Fitting an antibody Fv to DsbH

How can a binder cover exposed aromatic rings when they lie among charged side chains that need water or a polar partner? That is the problem at this site on the disulfide bond reductase DsbH from Bacteroidota, where tryptophan and phenylalanine sit among arginine, lysines and glutamates. Every structure and change in binding described here is predicted, not measured.

The target sequence: MKLLSLFIVFALLPINWEPDFNNAKKTAEKDHKLILLNFSGSDWCGPCIVLRRDYLESPAFTDMANENLVLVNADFPRKKKNMGPPEQIKRNEALAETYNKEGSFPLTLLLDAQGKVLKTWHGKPESSPEQWTAEIKAICESRK

The starting Fv: VH: QITLKESGPTLVKPTQTLTLTCTVSGFSFKRYVYHWIRQPPGKALEWLGVIRFADYVRYNAAFMSRLTITKDNSKNQVVLTMNNMDPVDTATYYCARSKFFGYLLDYWGQGTLVTVSS VL: DIQMTQSPSSLSASVGDRVTITCKASQDIDINIAWYQQKPGKAPKLLIYDADDRHTGVPDRFSGSGYGTDFTFTISSLQPEDIATYFCQQSDYKTWTFGQGTKLEIK

Numbering runs sequentially along each chain and follows no antibody scheme. Binder residues are marked VH or VL, and unmarked residues belong to the target.

At the start, VH Phe100 and VH Phe101 in CDR-H3 lie against Phe76 and Ala96, CDR-H2 covers Lys101, and the VL loops meet Trp44, Arg78 and Lys79. Each round mutates the working design, the best one so far.

Does the VL Asn32Arg variant lose affinity for the target? Yes, a large loss is predicted. The CDR-L1 asparagine hydrogen-bonds to Arg78, whereas the variant cannot be placed reliably on the target. A long cation beside Arg78 plausibly brings crowding and repulsion. The asparagine stays.

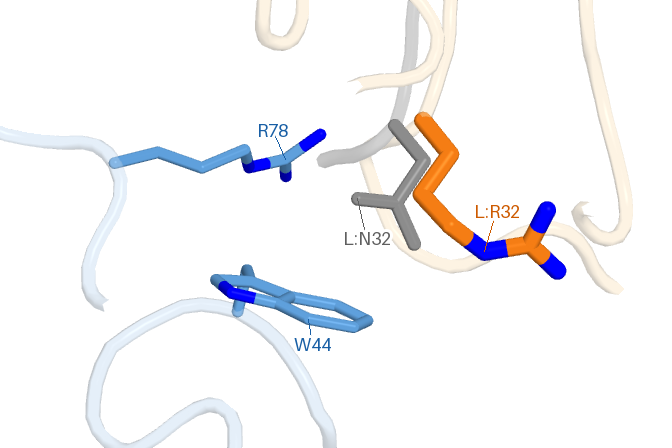
VL Asn32Arg is shown near Trp44 and Arg78, with the old side chain gray, the new one orange and target residues blue. The close-ups each come from a single predicted structure, whose polar contacts are dashed; the text follows the consensus of the predictions, so the two can differ.

Is binding better after VH Arg52Leu/VH Phe101Tyr/VL Asp30Tyr, or not? Better, by prediction, and this becomes the working design. In CDR-L1, VL Tyr30 rests on Trp44, Gly46 and Ile49, where the aspartate made only glancing contact. VH Tyr101 keeps Phe76 and Phe105, gives up Ala96 and Gly103, and hydrogen-bonds through its backbone to Arg78. VH position 52 in CDR-H2 remains peripheral.

Elsewhere, VH Arg58 gains a hydrogen bond to the Glu102 backbone and VH Lys99 a salt bridge to Glu93. VH Phe100 trades Glu93 for Phe105, and VH Phe53 leaves Lys101. The added aromatic packing may help, but no single mutation can take the credit.

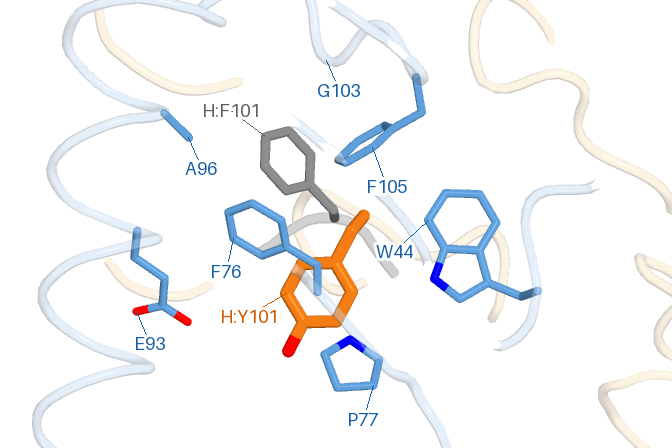
VH Phe101Tyr is shown with target Phe76, Ala96, Gly103 and Phe105.

Does the VH Lys99Asn/VL Asn32Glu variant hold onto the target as well as before? No, it is expected to hold less well and is dropped. The CDR-H3 salt bridge to Glu93 disappears. VL Glu32 lies against Trp44 but lacks the asparagine's hydrogen bonds to Arg78 and the Trp44 backbone. VH Tyr103 swaps Arg78 packing for a bond to the Gly103 backbone, and VL Tyr93 leaves Trp44. Placing an acid near an arginine does not ensure a salt bridge.

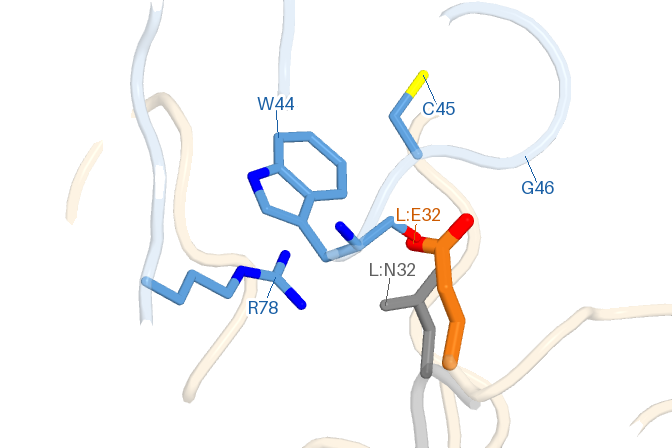
VL Asn32Glu is shown with target Trp44 and Arg78.

Does VH Gly102Ser cost affinity? No, predicted affinity is about the same. Either CDR-H3 residue only grazes Arg78, so the hydroxyl seems to add little, although VH Phe53 regains Lys101. The working design keeps glycine.

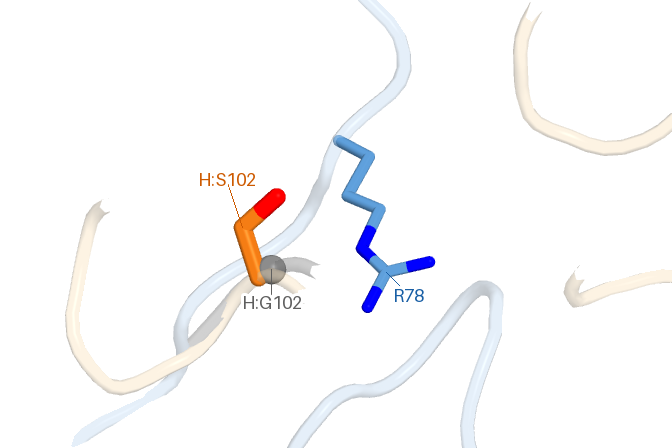
VH Gly102Ser is shown beside target Arg78.

Is binding better after VH Ala54Gln, or not? Yes, computed binding improves, and the mutation is kept. Like alanine, this CDR-H2 glutamine touches Lys101, but it also reaches the Glu97 backbone with a hydrogen bond. VH Phe53 returns to Lys101 too. Since that contact brought no evident gain in the previous round, the new bond is the likelier cause.

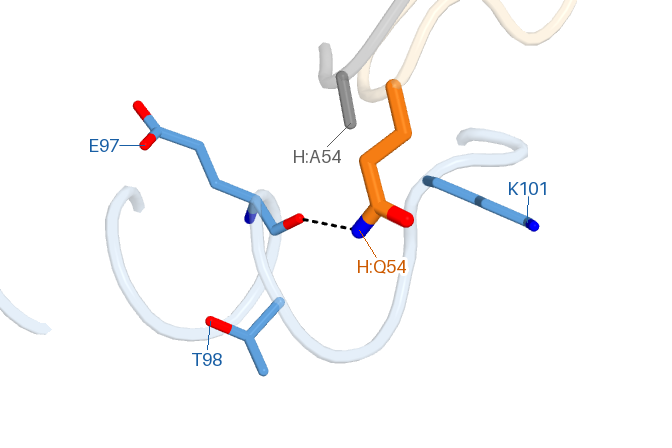
VH Ala54Gln is shown with target Glu97, Thr98 and Lys101.

Does the VH Leu52Trp/VL Asn32Tyr variant hold on as well as before? No, its predicted hold is far weaker, and it is discarded. The leucine only skirts Lys101 through Gly103, while the asparagine bonds to Trp44 and Arg78. No dependable complex emerges with the two large rings, so crowding at either site is only a guess.

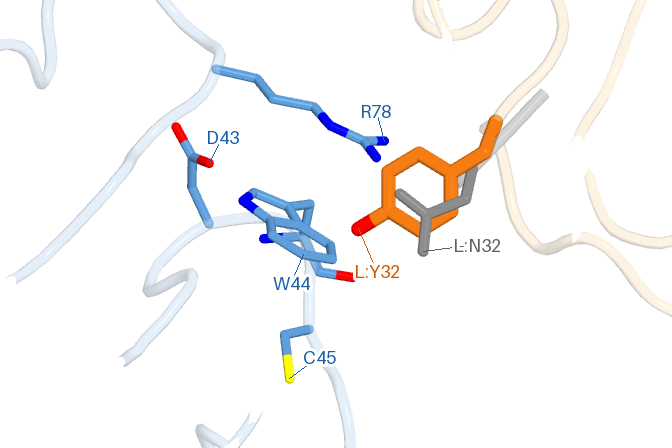
VL Asn32Tyr is shown with target Asp43, Trp44 and Arg78.

Does the VH Phe53Arg variant lose affinity? Yes, modelled affinity falls. The CDR-H2 phenylalanine spans Ala96, Glu97 and Lys101. Arginine engages only Glu97, forming a salt bridge there, while the bridge from VH Lys99 to Glu93 is lost. The new ion pair apparently cannot repay these losses, and phenylalanine stays.

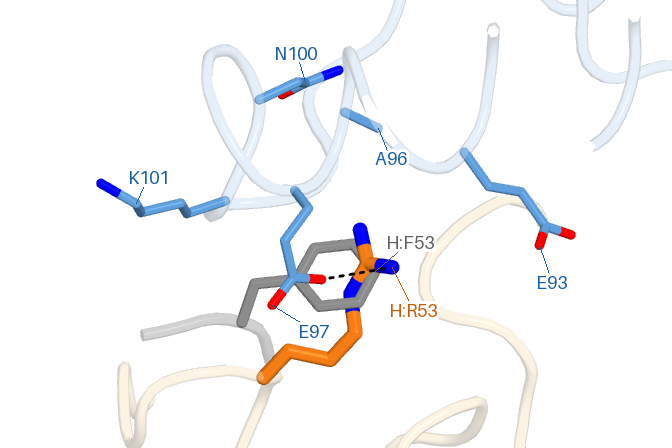
VH Phe53Arg is shown with target Glu93, Ala96, Glu97 and Lys101.

Is binding better after VH Phe53Ile/VH Phe100His/VH Gly102Met, or not? It is predicted to be worse, so none is kept. VH Ile53 finds no lasting contact. VH His100 bonds to the Asn100 backbone but abandons the phenylalanine's patch of Phe76, Ala96, Gly103 and Phe105. VH Met102 leans on Arg78, replacing a backbone hydrogen bond that glycine now makes. VH Gln54, VH Tyr56 and VH Lys99 also lose contacts. Lost aromatic packing is a plausible cause, though the mutations cannot be separated.

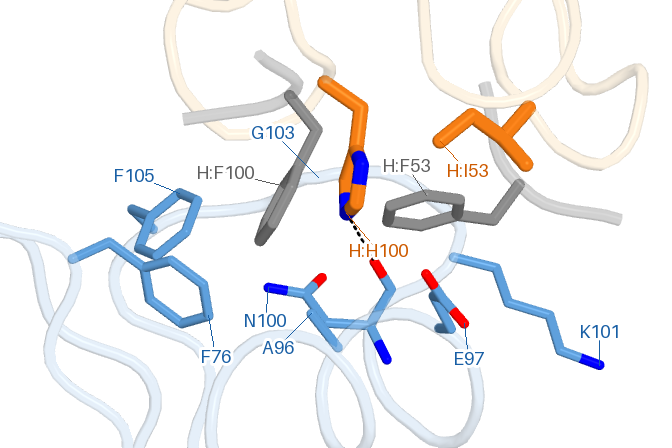
VH Phe100His and VH Phe53Ile are shown with target Phe76, Ala96, Asn100 and Phe105.

Does the VH Leu52Ser/VH Arg58Tyr/VH Phe100Val variant keep its hold? No, it is computed to bind far less well and is set aside. The mutations alter a peripheral residue, the partner of the Glu102 backbone and the ring covering Phe76 and Phe105. Valine may be too small for that patch, but there is no trustworthy bound structure to check.

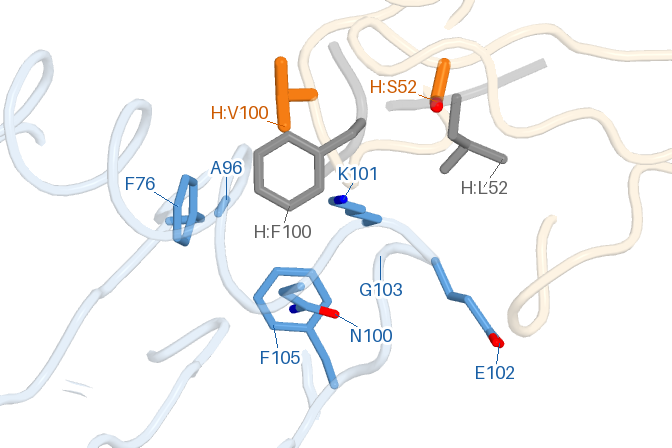
VH Phe100Val and VH Leu52Ser are shown with target Phe76, Lys101, Glu102 and Phe105.

Does the VH Leu52Ile/VL Asp50Gly variant lose affinity? No, it gains predicted affinity and becomes the working design. VH Ile52 stays at the margin. In CDR-L2, VL Gly50 gives up the aspartate's packing and salt bridge with Arg78 and bonds through its backbone to Lys79. VH Tyr101 adds packing and a hydrogen bond with Glu93, and VL Ile31 reaches Trp44. Removing a side chain may let the loops settle closer, but either mutation could be responsible.

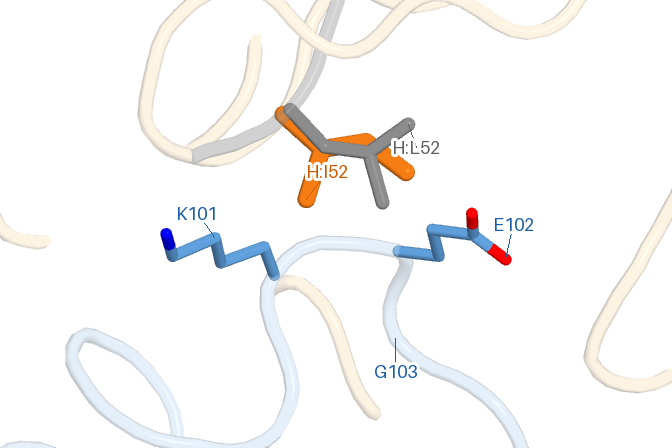
VH Leu52Ile is shown with target Lys101, Glu102 and Gly103.

Is binding better after VH Phe53Asp/VL Asp52Tyr, or not? No, the prediction is far worse, and both are dropped. VH Asp53 merely brushes Lys101, losing the ring's packing and perhaps being repelled by Glu97. VL Tyr52 forfeits a CDR-L2 salt bridge to Lys79 and finds no stable partner. VL Tyr30 shifts from Gly46 to Asp43 and VL Tyr93 bonds to the Phe105 backbone, but the recent gains of VL Ile31 and VL Gly50 vanish.

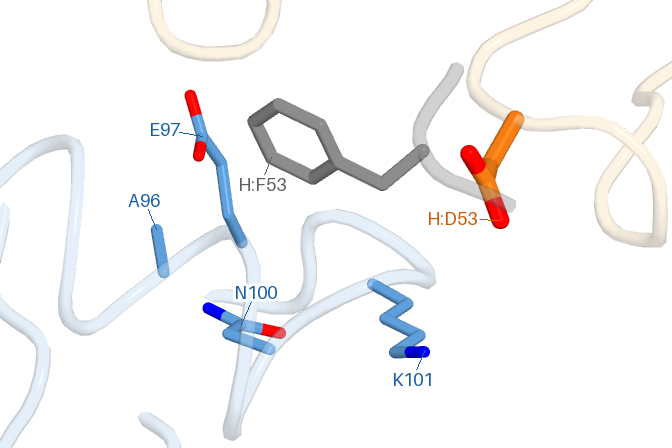
VH Phe53Asp is shown with target Ala96, Glu97 and Lys101.

Does the VH Ile52Glu/VL Tyr93Phe variant hold on as well as before? No, its modelled hold is much weaker, and it is not kept. The contacts do not explain this: VH Glu52 remains peripheral, and VL Phe93 in CDR-L3 still covers Trp44 and Phe105. An acid near Glu102 and the missing hydroxyl are both possible causes.

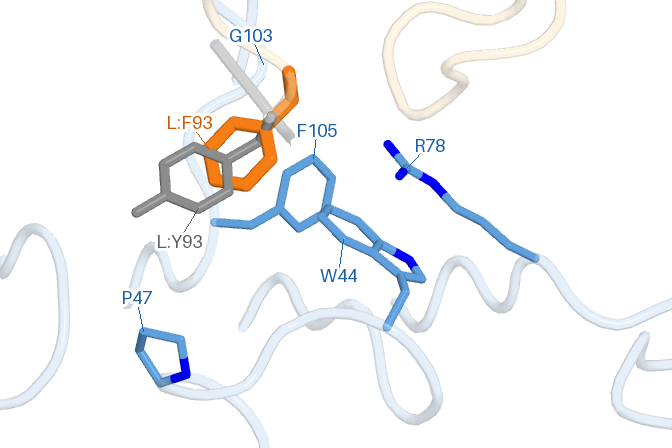
VL Tyr93Phe is shown with target Trp44, Arg78 and Phe105.

Does VL Ile31Leu cost affinity? No, predicted affinity is roughly preserved. This CDR-L1 leucine keeps Lys79 but loses Asp43 and Trp44, suggesting that those two contacts contribute little from this position. The working design retains isoleucine.

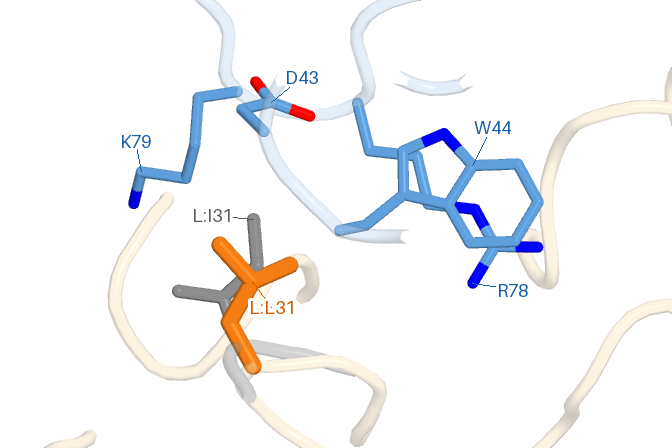
VL Ile31Leu is shown with target Asp43, Trp44 and Lys79.

Is binding better after VH Arg58Thr/VL Tyr30Ile/VL Asp53Lys, or not? It is expected to be far worse, and the variant is discarded. The original residues respectively bond to the Glu102 backbone, cover Gly46, and engage Lys79 and the Lys80 backbone. Their replacements yield no credible complex. Reversing a charge beside two target lysines is a reasonable suspect, but is not tested alone.

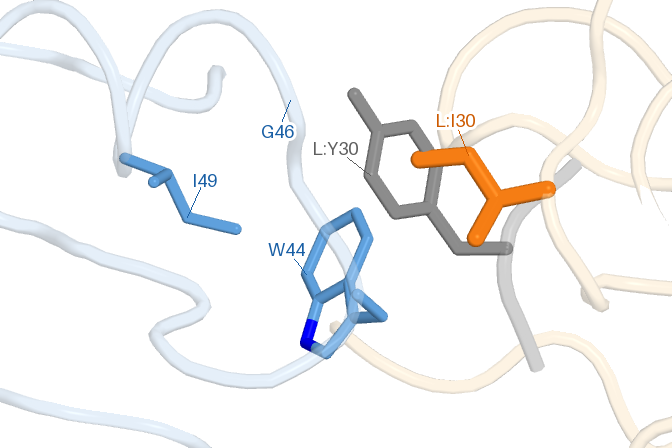
VL Tyr30Ile is shown with target Trp44, Gly46 and Ile49.

Does the VH Arg58Tyr/VL Tyr93Leu variant hold on as well as before? No, computed binding weakens, so neither is adopted. VH Tyr58 preserves the bond to the Glu102 backbone and adds packing, and VL Leu93 still meets Trp44 and Phe105. However, VL Ile31 leaves Trp44 and the VL Ser91 backbone releases Arg78. Tyrosine at VL position 93 may help seat CDR-L3, though the VH mutation could also matter.

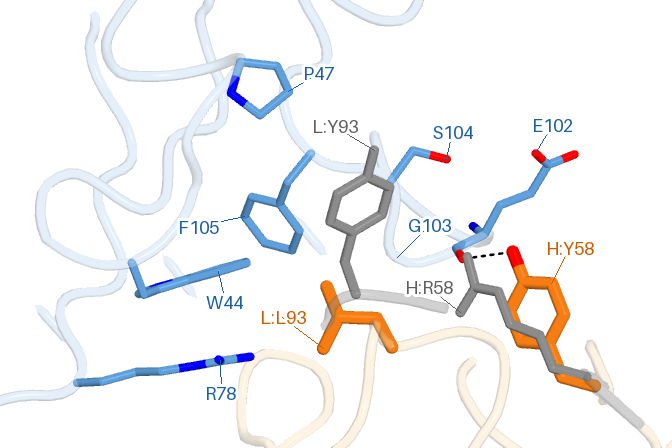
VL Tyr93Leu and VH Arg58Tyr are shown with target Trp44, Arg78, Glu102 and Phe105.

Does the VH Tyr56Gln variant lose affinity? Yes, a loss is predicted, and tyrosine stays. Its CDR-H2 ring lies against Lys101 and Glu102, which glutamine scarcely reaches. The carbon stems of these charged residues probably suit a broad, flat partner.

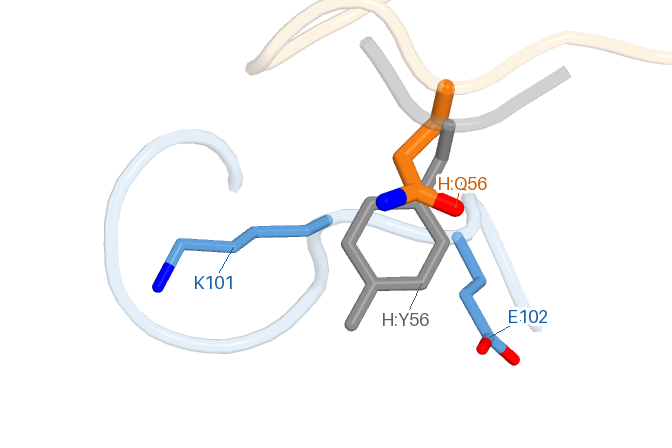
VH Tyr56Gln is shown with target Lys101 and Glu102.

The best design overall carries VH Arg52Ile/VH Ala54Gln/VH Phe101Tyr/VL Asp30Tyr/VL Asp50Gly. It is predicted to bind far better than the start, with moderate confidence in the modelled interface.

Its sequence: VH: QITLKESGPTLVKPTQTLTLTCTVSGFSFKRYVYHWIRQPPGKALEWLGVIIFQDYVRYNAAFMSRLTITKDNSKNQVVLTMNNMDPVDTATYYCARSKFYGYLLDYWGQGTLVTVSS VL: DIQMTQSPSSLSASVGDRVTITCKASQDIYINIAWYQQKPGKAPKLLIYGADDRHTGVPDRFSGSGYGTDFTFTISSLQPEDIATYFCQQSDYKTWTFGQGTKLEIK

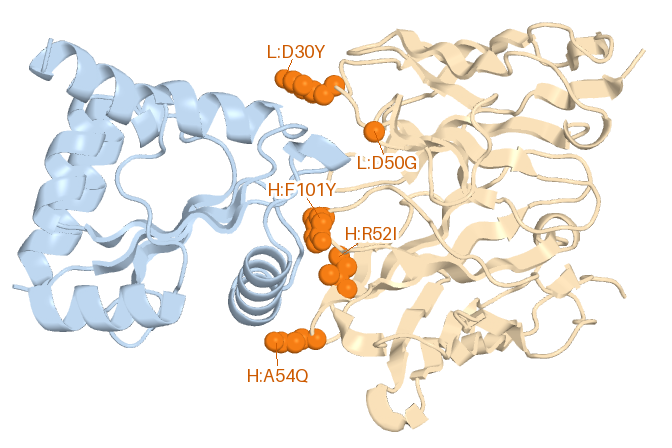
The final complex is shown with the target pale blue, the binder pale orange and side chains that differ from the start as orange spheres.

The predictions favor aromatic packing bordered by well-placed polar groups. On VH, that means VH Phe53 and VH Tyr56 across the surface from Ala96 to Glu102, and VH Gln54 reaching the Glu97 backbone. Single mutations support all three.

Combined mutations and modelled contacts suggest the rest: VH Phe100 and VH Tyr101 over Phe76 and Phe105, VL Tyr93 against Trp44, VL Tyr30 over Gly46, and a compact amide, VL Asn32, between Trp44 and Arg78. The favored designs also pair VH Arg31 and VH Lys99 with Glu93, VH Arg58 with the Glu102 backbone, and VL Asp52 and VL Asp53 with Lys79. Isoleucine at VH position 52 and glycine at VL position 50 are favored as a pair.

The predictions argue against enlarging VL Asn32, stripping rings from the packing positions and, more tentatively, placing like charges face to face. They also caution against judging a design by its salt bridges alone, since predicted binding can fall when a new one forms and rise when an old one is given up.